Reading a Cmr5 binder one change at a time

The target is the bacterial CRISPR type III-B/RAMP module-associated protein Cmr5, and the binder is an antibody Fv made of two chains, VH and VL, each numbered sequentially from its first residue.

Target sequence: MPTTSLDQQRAAYAWQCVQGCSGDYTNLAKAAPALIMNNGLMQALAFYQSKSKPHHLALNKHLREWLKTRFPKQFAGGNYAEVMQGLFGCEDPHFYPQATDETLALLRWIRQFAAANS

Starting design: VH: QVQLKQSGPGLVQPGGSLSITCTVSGFSLTDYHVHWVRQSPGKGLEWLGVIYATGSTNYNTPFTSRLSINKDNSKSQVFFKMNSLQSNDTAIYYCARDSPFILIDRQYWGQGTLVTVSA VL: DIQMTQSPVILSVSPGERVSFSCRASQSVMFFVHWYQQRTNGSPRLLIKYASTLESGIPSRFSGSGSGTDFTLSINSVESEDIADYYCQQVLSQPQTFGAGTKLELK

Backbone model:
């Protein structure tokens, strides 16, 4: 029998992330892909960290923990400093585009599920 | 080491109230959801509700009028309170940590709290 | 609410045999099914999450399969420690719901 696909794993994780989420989180998640595409993944994470409101920190954490789970060798851990250091410190030119694409793929699920629950 | 420890068993008179404290260690309540499930001979395993990492809740419909779940993140405690118990509420009540991180996390359950409702 | 129907009620097998547990949902739950083992006097123990993902620390003789409405838990070579009740749970829709269980016993 087939195992759970990567996209199914994204969906299961996203479903858990959005449980109990606020309308502010939902609105932030809706805007996140554009922020990433226009400003880059690292700038988006830095922005959410700097805002420090609960929904910014929650979305930031949801993205970071997925990245650590997906790319465990690239990050020392899942906290903000560890993920940022992994993103700016990696010399493999394929990694940063992969991390960005992975984040956008996760956000497709987060956006749909957050809208459905709010 | 992740643990969920529940307060001890209860004998409740019909119409009375039930309070269970689930004290957690090894993880933060700001990161994980905590579910409540009971097990009875008549209805088997029954999901009662959840308190999310955010602090919001959702309750199974038959319990919405008499169930309250709250938490104190700084004390690592989840509080389960149910009112108006009747004999068919006799069950073992569990708290459980949900596993939101499919690749790296385990689910953990409390040891259970036996609650007997009798006249 | 989504009903989860388990069959059979009791499975009797000899040690070393392969056994399968069936769980059917009243409507599609995609892959959002968990399987639990419960030994006498014990709490439920998660074996399989999201239909087919083995929980950490669970022996590889356990496996899960299915999607949509039909789900299967399998033990490829039953051991005496596997004597327990087994439950499926759907976790897509709240209220989450459990099957009534299947008892595994040795002949």
């Amino acid at each position: 029998m087939p195992t759970t696909s990567l996209d199914q794993q994204r969906a299961a994780y996203a479903w858990q992330c959005v449980q109990g989420c606020s309308g502010d989180y939902t609105n932030l998640a809706k805007a996140a892909p554009a922020l990433i595409m226009n400003n880059g993944l690292m700038q988006a994470l830095a922005f959410y960290q700097s805002k420090s409101k609960p929904h910014h920190l929650a979305l930031n954490k949801h993205l970071r923990e997925w990245l650590k789970t997906r790319f465990p060798k690239q990050f020392a851990g899942g906290n903000y400093a560890e993920v940022m250091q992994g993103l700016f410190g990696c010399e493999d030119p394929h990694f940063y585009p992969q991390a960005t694409d992975e984040t956008l793929a996760l956000l497709r699920w987060i956006r749909q599920f957050a809208a459905a629950n709010s | 080491q992740v643990q969920l420890k529940q307060s001890g068993p209860g004998l409740v008179q019909p119409g009375g109230s039930l309070s269970i404290t689930c004290t957690v260690s090894g993880f933060s309540l700001t990161d994980y959801h905590v579910h409540w499930v009971r097990q009875s001979p008549g209805k088997g395993l029954e999901w009662l509700g959840v308190i999310y990492a955010t602090g919001s809740t959702n309750y199974n419909t038959p319990f919405t009028s008499r169930l309250s779940i709250n938490k104190d993140n700084s004390k690592s405690q989840v509080f389960f309170k149910m009112n108006s118990l009747q004999s068919n509420d006799t069950a073992i009540y569990y708290c459980a940590r949900d596993s939101p991180f499919i690749l790296i996390d385990r689910q953990y359950w409390g040891q259970g709290t036996l609650v007997t409702v009798s006249a | 609410d989504i009903q989860m129907t388990q069959s059979p009620v009791i499975l009797s097998v000899s040690p070393g045999e392969r056994v399968s547990f069936s769980c059917r949902a009243s409507q599609s739950v995609m892959f959002f099914v968990h399987w639990y083992q419960q030994r006498t006097n014990g709490s439920p123990r998660l074996l399989i999450k999201y239909a087919s993902t083995l929980e950490s620390g669970i022996p590889s003789r356990f496996s899960g399969s299915g999607s949509g409405t039909d789900f299967t838990l399998s033990i490829n070579s039953v051991e005496s420690e596997d004597i327990a009740d087994y439950y499926c749970q759907q976790v897509l829709s709240q209220p989450q719901t459990f099957g009534a269980g299947t008892k595994l016993e040795l002949k």

The structures and binding effects described here are all computed; they are plausible, but none has been measured.

Take a mutant with two changes to the starting design: in VH, histidine in place of Tyr52, and in VL, histidine in place of Phe31. Is binding tighter, looser or the same? Looser, by prediction, so the starting design remains the working design. Tyr52, in CDR-H2, lies against the target's Gln19 and Gly20, while Phe31, in CDR-L1, covers the target's Gln8 and Ala12. The model doesn't place the mutant reliably, so the new contacts can't be read. Histidine is smaller and more polar than either ring it replaces, which may cost packing at both sites, but the pair doesn't show which change matters more.

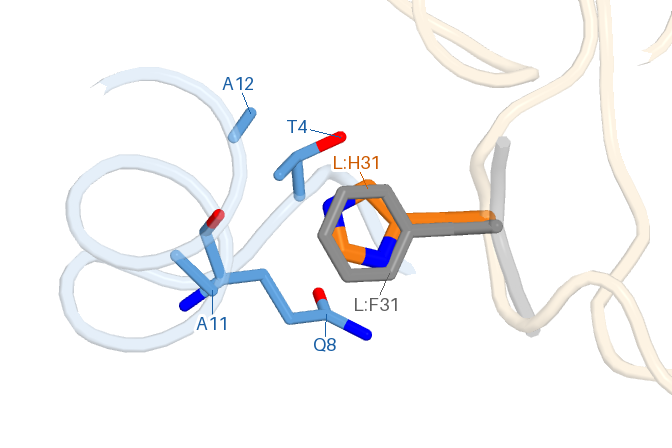
VL histidine in place of Phe31, laid onto the earlier design's pose near the target's Thr4, Gln8, Ala11 and Ala12, with the old side chain gray, the new one orange and the target's residues blue. Here and below, any dashes link polar atoms that lie close in one sampled model; the discussion ignores those that don't recur across predictions.

Should you prioritize a mutant with leucine in place of VH Ile102 and threonine in place of VL Tyr50? No; predicted binding falls by a large margin, and the working design stands. Ile102, in CDR-H3, rests on the target's Gln9. Tyr50, in CDR-L2, does two jobs, packing on the target's Ala12 and hydrogen bonding to its Gln16. No trustworthy pose comes back for the mutant. Threonine has no ring and a much shorter reach, so losing Tyr50's double role is a likely contributor, though the leucine was changed at the same time and can't be cleared.

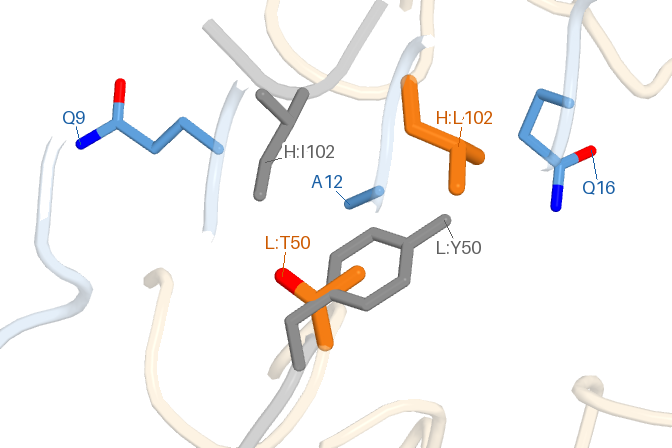
VH leucine in place of Ile102 and VL threonine in place of Tyr50, near the target's Gln9, Ala12 and Gln16.

What would you expect from two changes within CDR-H3, alanine in place of VH Pro100 and proline in place of VH Ile102? Probably stronger binding: the mutant is predicted to improve, and both changes are carried into the working design. Pro100 packs on the target's Gln16, and the alanine that replaces it makes only slight contact with Tyr13 and Gln16. At 102 the contact moves, from the target's Gln9 to its Ala12 and Tyr13. A plausible reading is that the nonpolar proline gains more at its new neighbors than the small alanine gives up, but the two changes are not separated.

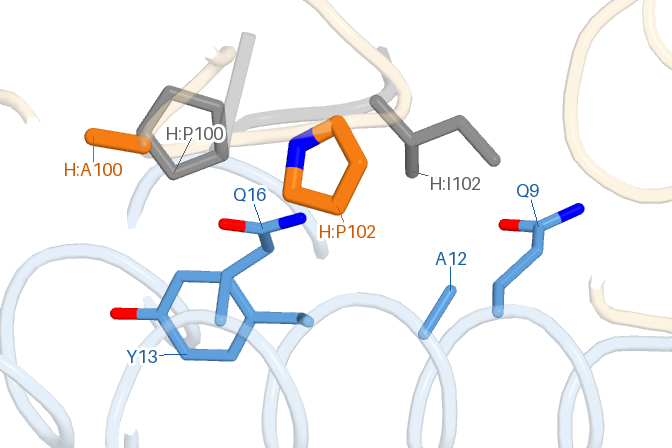
VH alanine in place of Pro100 and proline in place of Ile102, near the target's Gln9, Ala12, Tyr13 and Gln16.

Does binding stay intact with glutamate in place of VH Tyr52 and threonine in place of VH Ser56? No, the prediction is that it is badly impaired, and neither change is kept. Both residues sit in CDR-H2. Tyr52 packs on the target's Gln19 and Gly20, and Ser56 makes a marginal contact with Gly20. The mutant's pose is too uncertain to show what replaces them. Glutamate brings a negative charge and no ring to a spot where an aromatic side chain had been packing, which may explain much of the loss; the threonine is a milder swap, but its share is unknown.

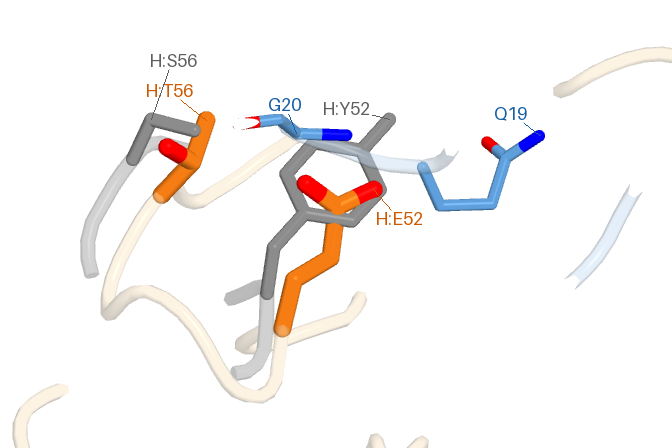
VH glutamate in place of Tyr52 and threonine in place of Ser56, near the target's Gln19 and Gly20.

Do leucine in place of VH Ser99 and histidine in place of VL Phe32 make this a better binder? No, a much worse one, according to the prediction, and the working design is unchanged. Ser99, in CDR-H3, only grazes the target's Gln16. Phe32, in CDR-L1, is more deeply involved, packing on the target's Ala12 and Trp15. The mutant has no dependable pose to inspect. Histidine is more polar than phenylalanine and may suit these nonpolar neighbors poorly, but with two changes made together this remains a suspicion.

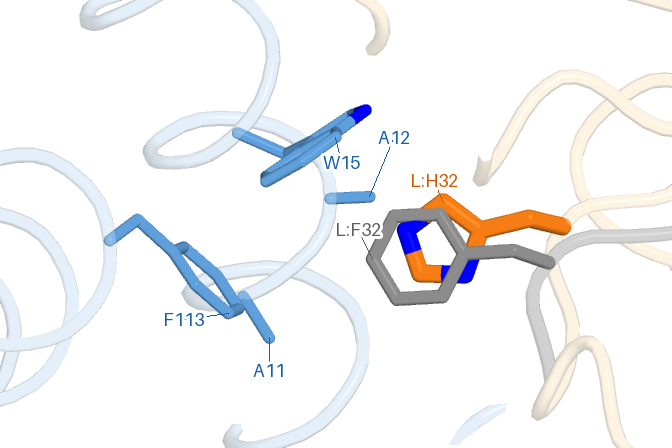
VL histidine in place of Phe32, near the target's Ala11, Ala12, Trp15 and Phe113.

Now consider leucine in place of VH His33 together with tyrosine in place of VH Ser56: tighter, looser or the same? Much looser, the model predicts, and the working design keeps His33 and Ser56. His33, in CDR-H1, has a side chain that hydrogen bonds to the backbone of the target's Gln16 and also packs on its Gln19. Ser56, in CDR-H2, still has only light contact with Gly20. The mutant's contacts can't be read with confidence. Leucine can't form a side-chain hydrogen bond, so that loss probably hurts, while the effect of the much bulkier tyrosine at 56 stays unresolved.

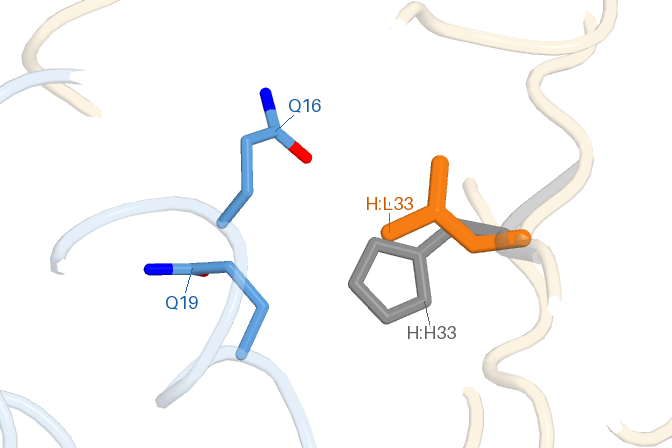
VH leucine in place of His33, laid onto the earlier design's pose near the target's Gln16 and Gln19.

Would you put a mutant with tyrosine in place of VH Leu103 and valine in place of VL Phe32 high on your list? Better not; binding is predicted to fall sharply, and the working design carries on as before. Leu103, in CDR-H3, packs on the target's Gln9, and Phe32 on Ala12 and Trp15. Again the model offers no pose firm enough to compare. Valine is nonpolar like phenylalanine but much smaller and without a ring, so it may leave part of the Ala12 and Trp15 surface uncovered. The tyrosine at 103 could also be at fault.

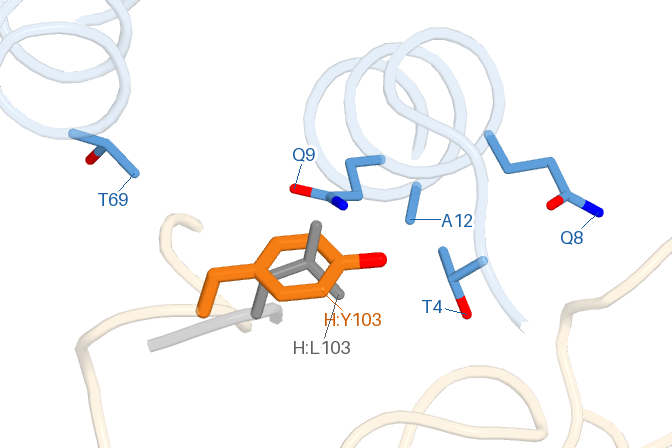
VH tyrosine in place of Leu103, near the target's Thr4, Gln8, Gln9, Ala12 and Thr69.

What, if anything, should leucine in place of VH Ser99 do on its own? Probably nothing: predicted binding is about the same, and serine is kept. Before and after, residue 99 merely brushes the target's Gln16. With so little contact at stake, a larger nonpolar side chain seems to have little to win or lose. This also sheds light on the earlier mutant that joined this leucine to histidine at VL 32. Since the leucine alone is close to neutral, the large predicted loss there most likely comes from the histidine.

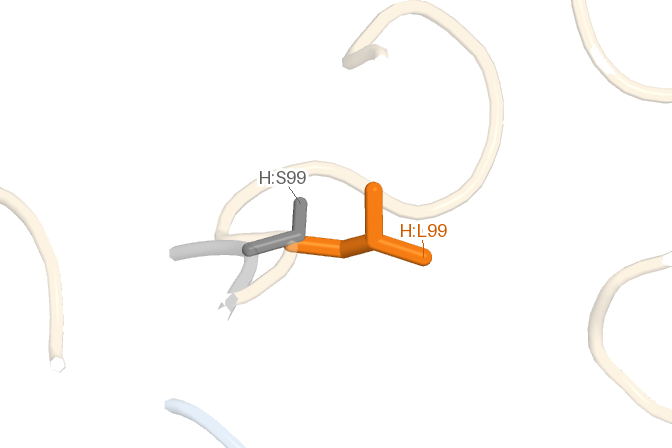
VH leucine in place of Ser99, with no target residue close enough to be drawn.

Is binding left intact by tyrosine in place of VH Asp31 and serine in place of VL Leu54? No, it is predicted to be heavily impaired, and both original residues stay. Asp31, in CDR-H1, forms a salt bridge with the target's Lys61. Leu54, in CDR-L2, has no steady contact with the target. The mutant's pose is not reliable enough to describe. Tyrosine carries no negative charge to pair with the lysine, so the lost salt bridge is the likelier cause, though the serine was not tested apart from it.

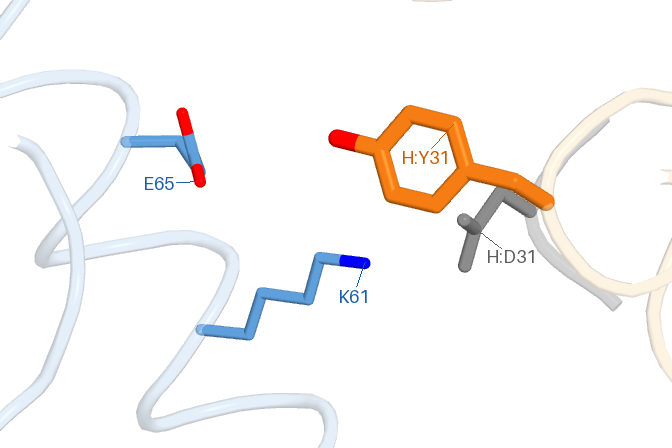
VH tyrosine in place of Asp31, near the target's Lys61 and Glu65.

Is the design a better binder with histidine in place of VL Phe31 and isoleucine in place of VL Val91? No, a worse one by prediction, and neither change is adopted. Here the new contacts can be read. Phe31 packs on the target's Gln8, Ala11 and Ala12; His31 keeps Gln8, adding a side-chain hydrogen bond to its backbone, but loses both alanines. Residue 91, in CDR-L3, holds its backbone hydrogen bond to the target's Trp15 either way. Elsewhere, VH Thr54 no longer packs on Gly20. The new hydrogen bond apparently doesn't repay the lost nonpolar packing, although the isoleucine's part is not isolated.

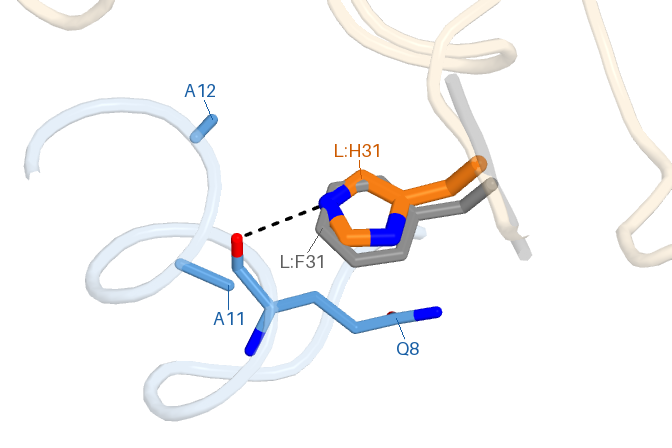
VL histidine in place of Phe31, near the target's Gln8, Ala11 and Ala12.

Give a verdict on leucine in place of VL Met30 with isoleucine in place of VL Phe32: tighter, looser or the same? Far looser, by prediction, so Met30 and Phe32 remain. Both are in CDR-L1, where Met30 packs on the target's Trp109 and Phe32 on Ala12 and Trp15. No confident arrangement emerges for the mutant. Isoleucine is nonpolar but lacks an aromatic ring, which may be what residue 32 needs; the leucine at 30 is a gentler swap, yet it can't be ruled out.

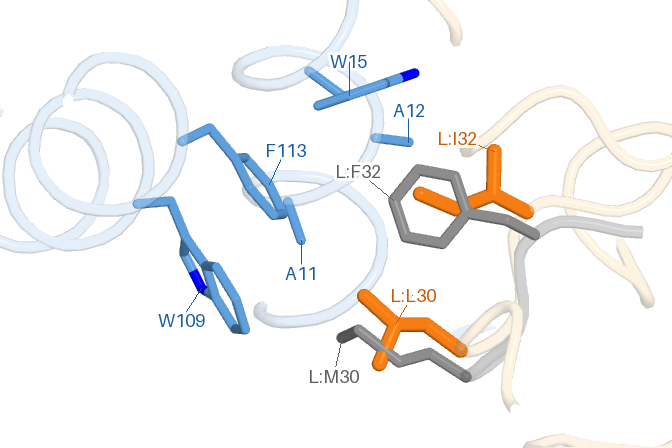
VL leucine in place of Met30 and isoleucine in place of Phe32, near the target's Ala11, Ala12, Trp15, Trp109 and Phe113.

If the ring matters, should you prioritize tyrosine in place of VL Phe32, with nothing else altered? No; binding is predicted to drop steeply, and phenylalanine stays in the working design. This time a single change bears the whole loss. Phe32 packs on the target's Ala12 and Trp15, and tyrosine differs from it only by a hydroxyl group. The model can't settle the mutant's pose, so the contacts don't show how the damage arises. One inference is that a polar group is poorly tolerated in this largely nonpolar setting.

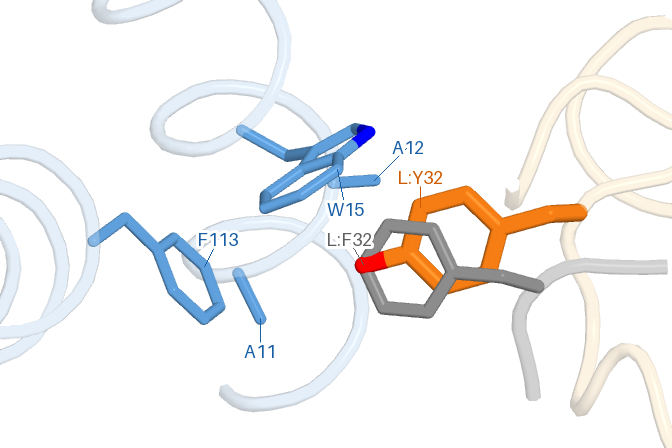
VL tyrosine in place of Phe32, near the target's Ala11, Ala12, Trp15 and Phe113.

What would you expect phenylalanine in place of VH Asp31 and leucine in place of VH Tyr52 to do to binding? Probably weaken it a great deal, the prediction says, and the working design keeps the originals. Phe31 still packs on the target's Lys61, but the salt bridge is gone. Leu52 still packs on Gln19 but no longer on Gly20. Nearby, the unchanged VH Thr54 loses both its hydrogen bond to Gly20's backbone and its packing there. Contact with Lys61 seems a poor substitute for opposite charge, though the two changes share the blame.

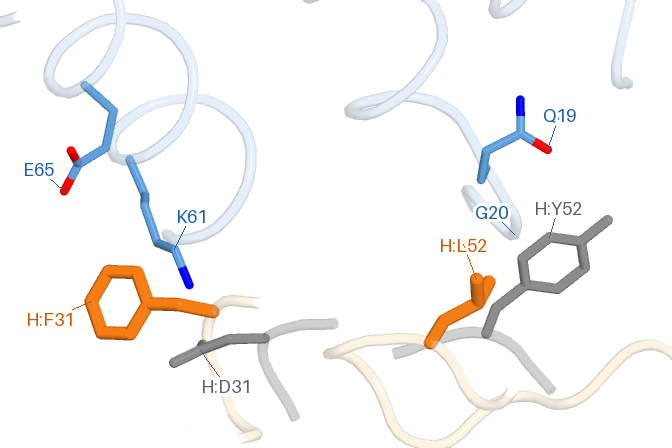
VH phenylalanine in place of Asp31 and leucine in place of Tyr52, near the target's Gln19, Gly20, Lys61 and Glu65.

Does tyrosine in place of VH Thr54 leave binding intact? Yes, essentially untouched in the prediction, and threonine is retained. Thr54, in CDR-H2, hydrogen bonds through its side chain to the backbone of the target's Gly20 and packs on Gly20 and Cys21. Tyr54 trades that hydrogen bond for one to the backbone of Cys17 and another to His62, and it packs on Gln19, Gly20 and Cys21. The longer list of contacts brings no predicted gain, and the contacts alone don't say why.

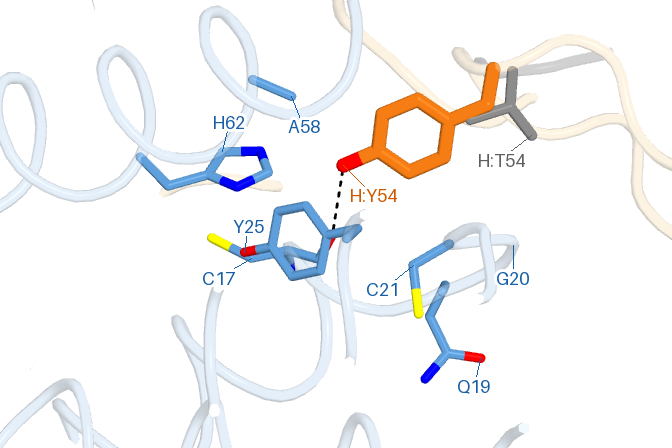
VH tyrosine in place of Thr54, near the target's Cys17, Gln19, Gly20, Cys21, Tyr25, Ala58 and His62.

Do tyrosine in place of VH Ala100 and arginine in place of VL Gln96 make a better binder? Yes, they are predicted to, and both join the working design. Ala100 had barely met the target's Tyr13 and Gln16; Tyr100 packs on Gln16. Arg96, in CDR-L3, touches Gln16 lightly where glutamine had no steady contact. Around them, the backbone of VH Ser99 gains a hydrogen bond to Gln16, and VH Pro102 picks up Gln9 while letting go of Ala12. Tyrosine's larger surface probably helps, but the arginine may contribute too.

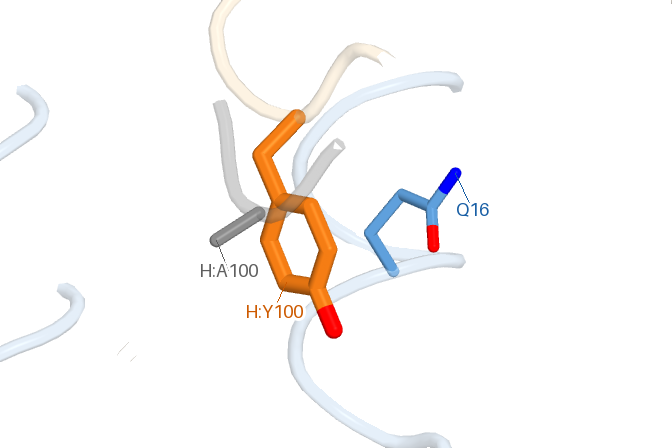
VH tyrosine in place of Ala100, near the target's Gln16.

How about phenylalanine in place of VL Leu92: tighter, looser or the same? Tighter, by prediction, and this single change is carried forward. Residue 92, in CDR-L3, keeps both its backbone hydrogen bond to the target's Trp15 and its packing on that residue. The surroundings shift: VH Phe101 gains Trp66, VH Pro102 regains Ala12 and VL Met30 gains Phe113, while hydrogen bonds from VH Ser99 to Gln16 and from VL Tyr50 and Ser52 to Thr4 disappear. An aromatic side chain plausibly suits Trp15, and the added nonpolar contacts seem to outweigh the lost hydrogen bonds.

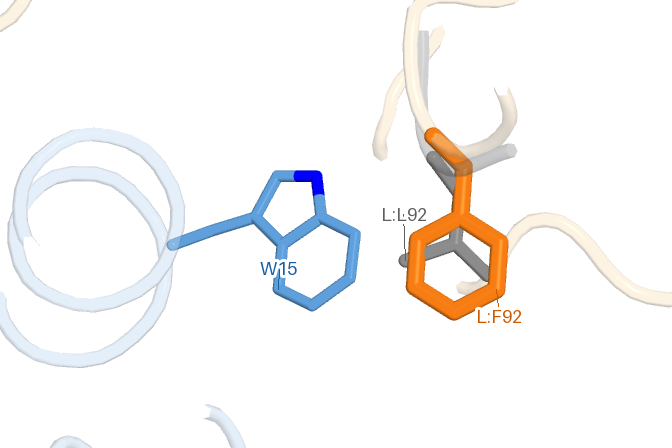
VL phenylalanine in place of Leu92, near the target's Trp15.

The working design now stands as the best overall, and it is predicted to bind far better than the starting design. It differs from the start by VH Tyr100 and Pro102 and VL Phe92 and Arg96.

Best design: VH: QVQLKQSGPGLVQPGGSLSITCTVSGFSLTDYHVHWVRQSPGKGLEWLGVIYATGSTNYNTPFTSRLSINKDNSKSQVFFKMNSLQSNDTAIYYCARDSYFPLIDRQYWGQGTLVTVSA VL: DIQMTQSPVILSVSPGERVSFSCRASQSVMFFVHWYQQRTNGSPRLLIKYASTLESGIPSRFSGSGSGTDFTLSINSVESEDIADYYCQQVFSQPRTFGAGTKLELK

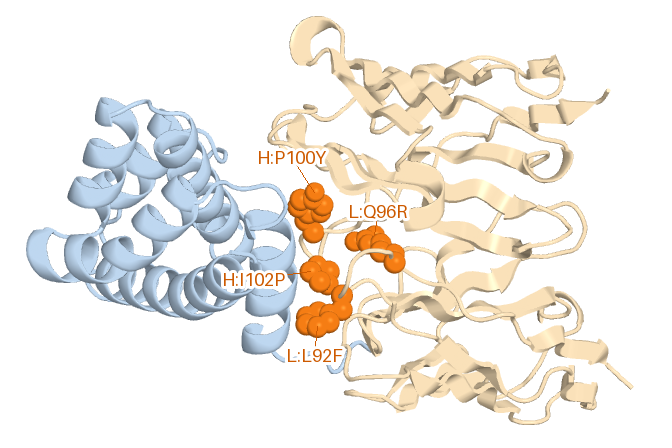
The whole complex, with the target in pale blue, the binder in pale orange and the side chains that differ from the start as orange spheres.

What does this target want from a binder? The predictions favor an unmodified phenylalanine at VL 32, against the target's Ala12 and Trp15: tyrosine alone is very damaging, and mutants carrying histidine, valine or isoleucine there all do badly. Phenylalanine is also favored at VL 92, beside Trp15, and at VL 31, over Gln8 and Ala11, where histidine appears in two weaker mutants.

On VH, they favor a negative charge at 31 to meet Lys61, and an aromatic ring at 52 over Gln19 and Gly20. Histidine at 33 and, on VL, tyrosine at 50 look worth keeping for their hydrogen bonds to Gln16. These four lessons rest on paired changes, so they are less certain. In CDR-H3, tyrosine at 100 and proline at 102 belong to the improved designs, again in company with other changes.

VH 99 and 54 look forgiving, since leucine and tyrosine there change little. What the predictions advise against is putting polar or undersized side chains where the binder's rings meet nonpolar target residues, giving up the charge facing Lys61, and counting contacts as if more always meant tighter.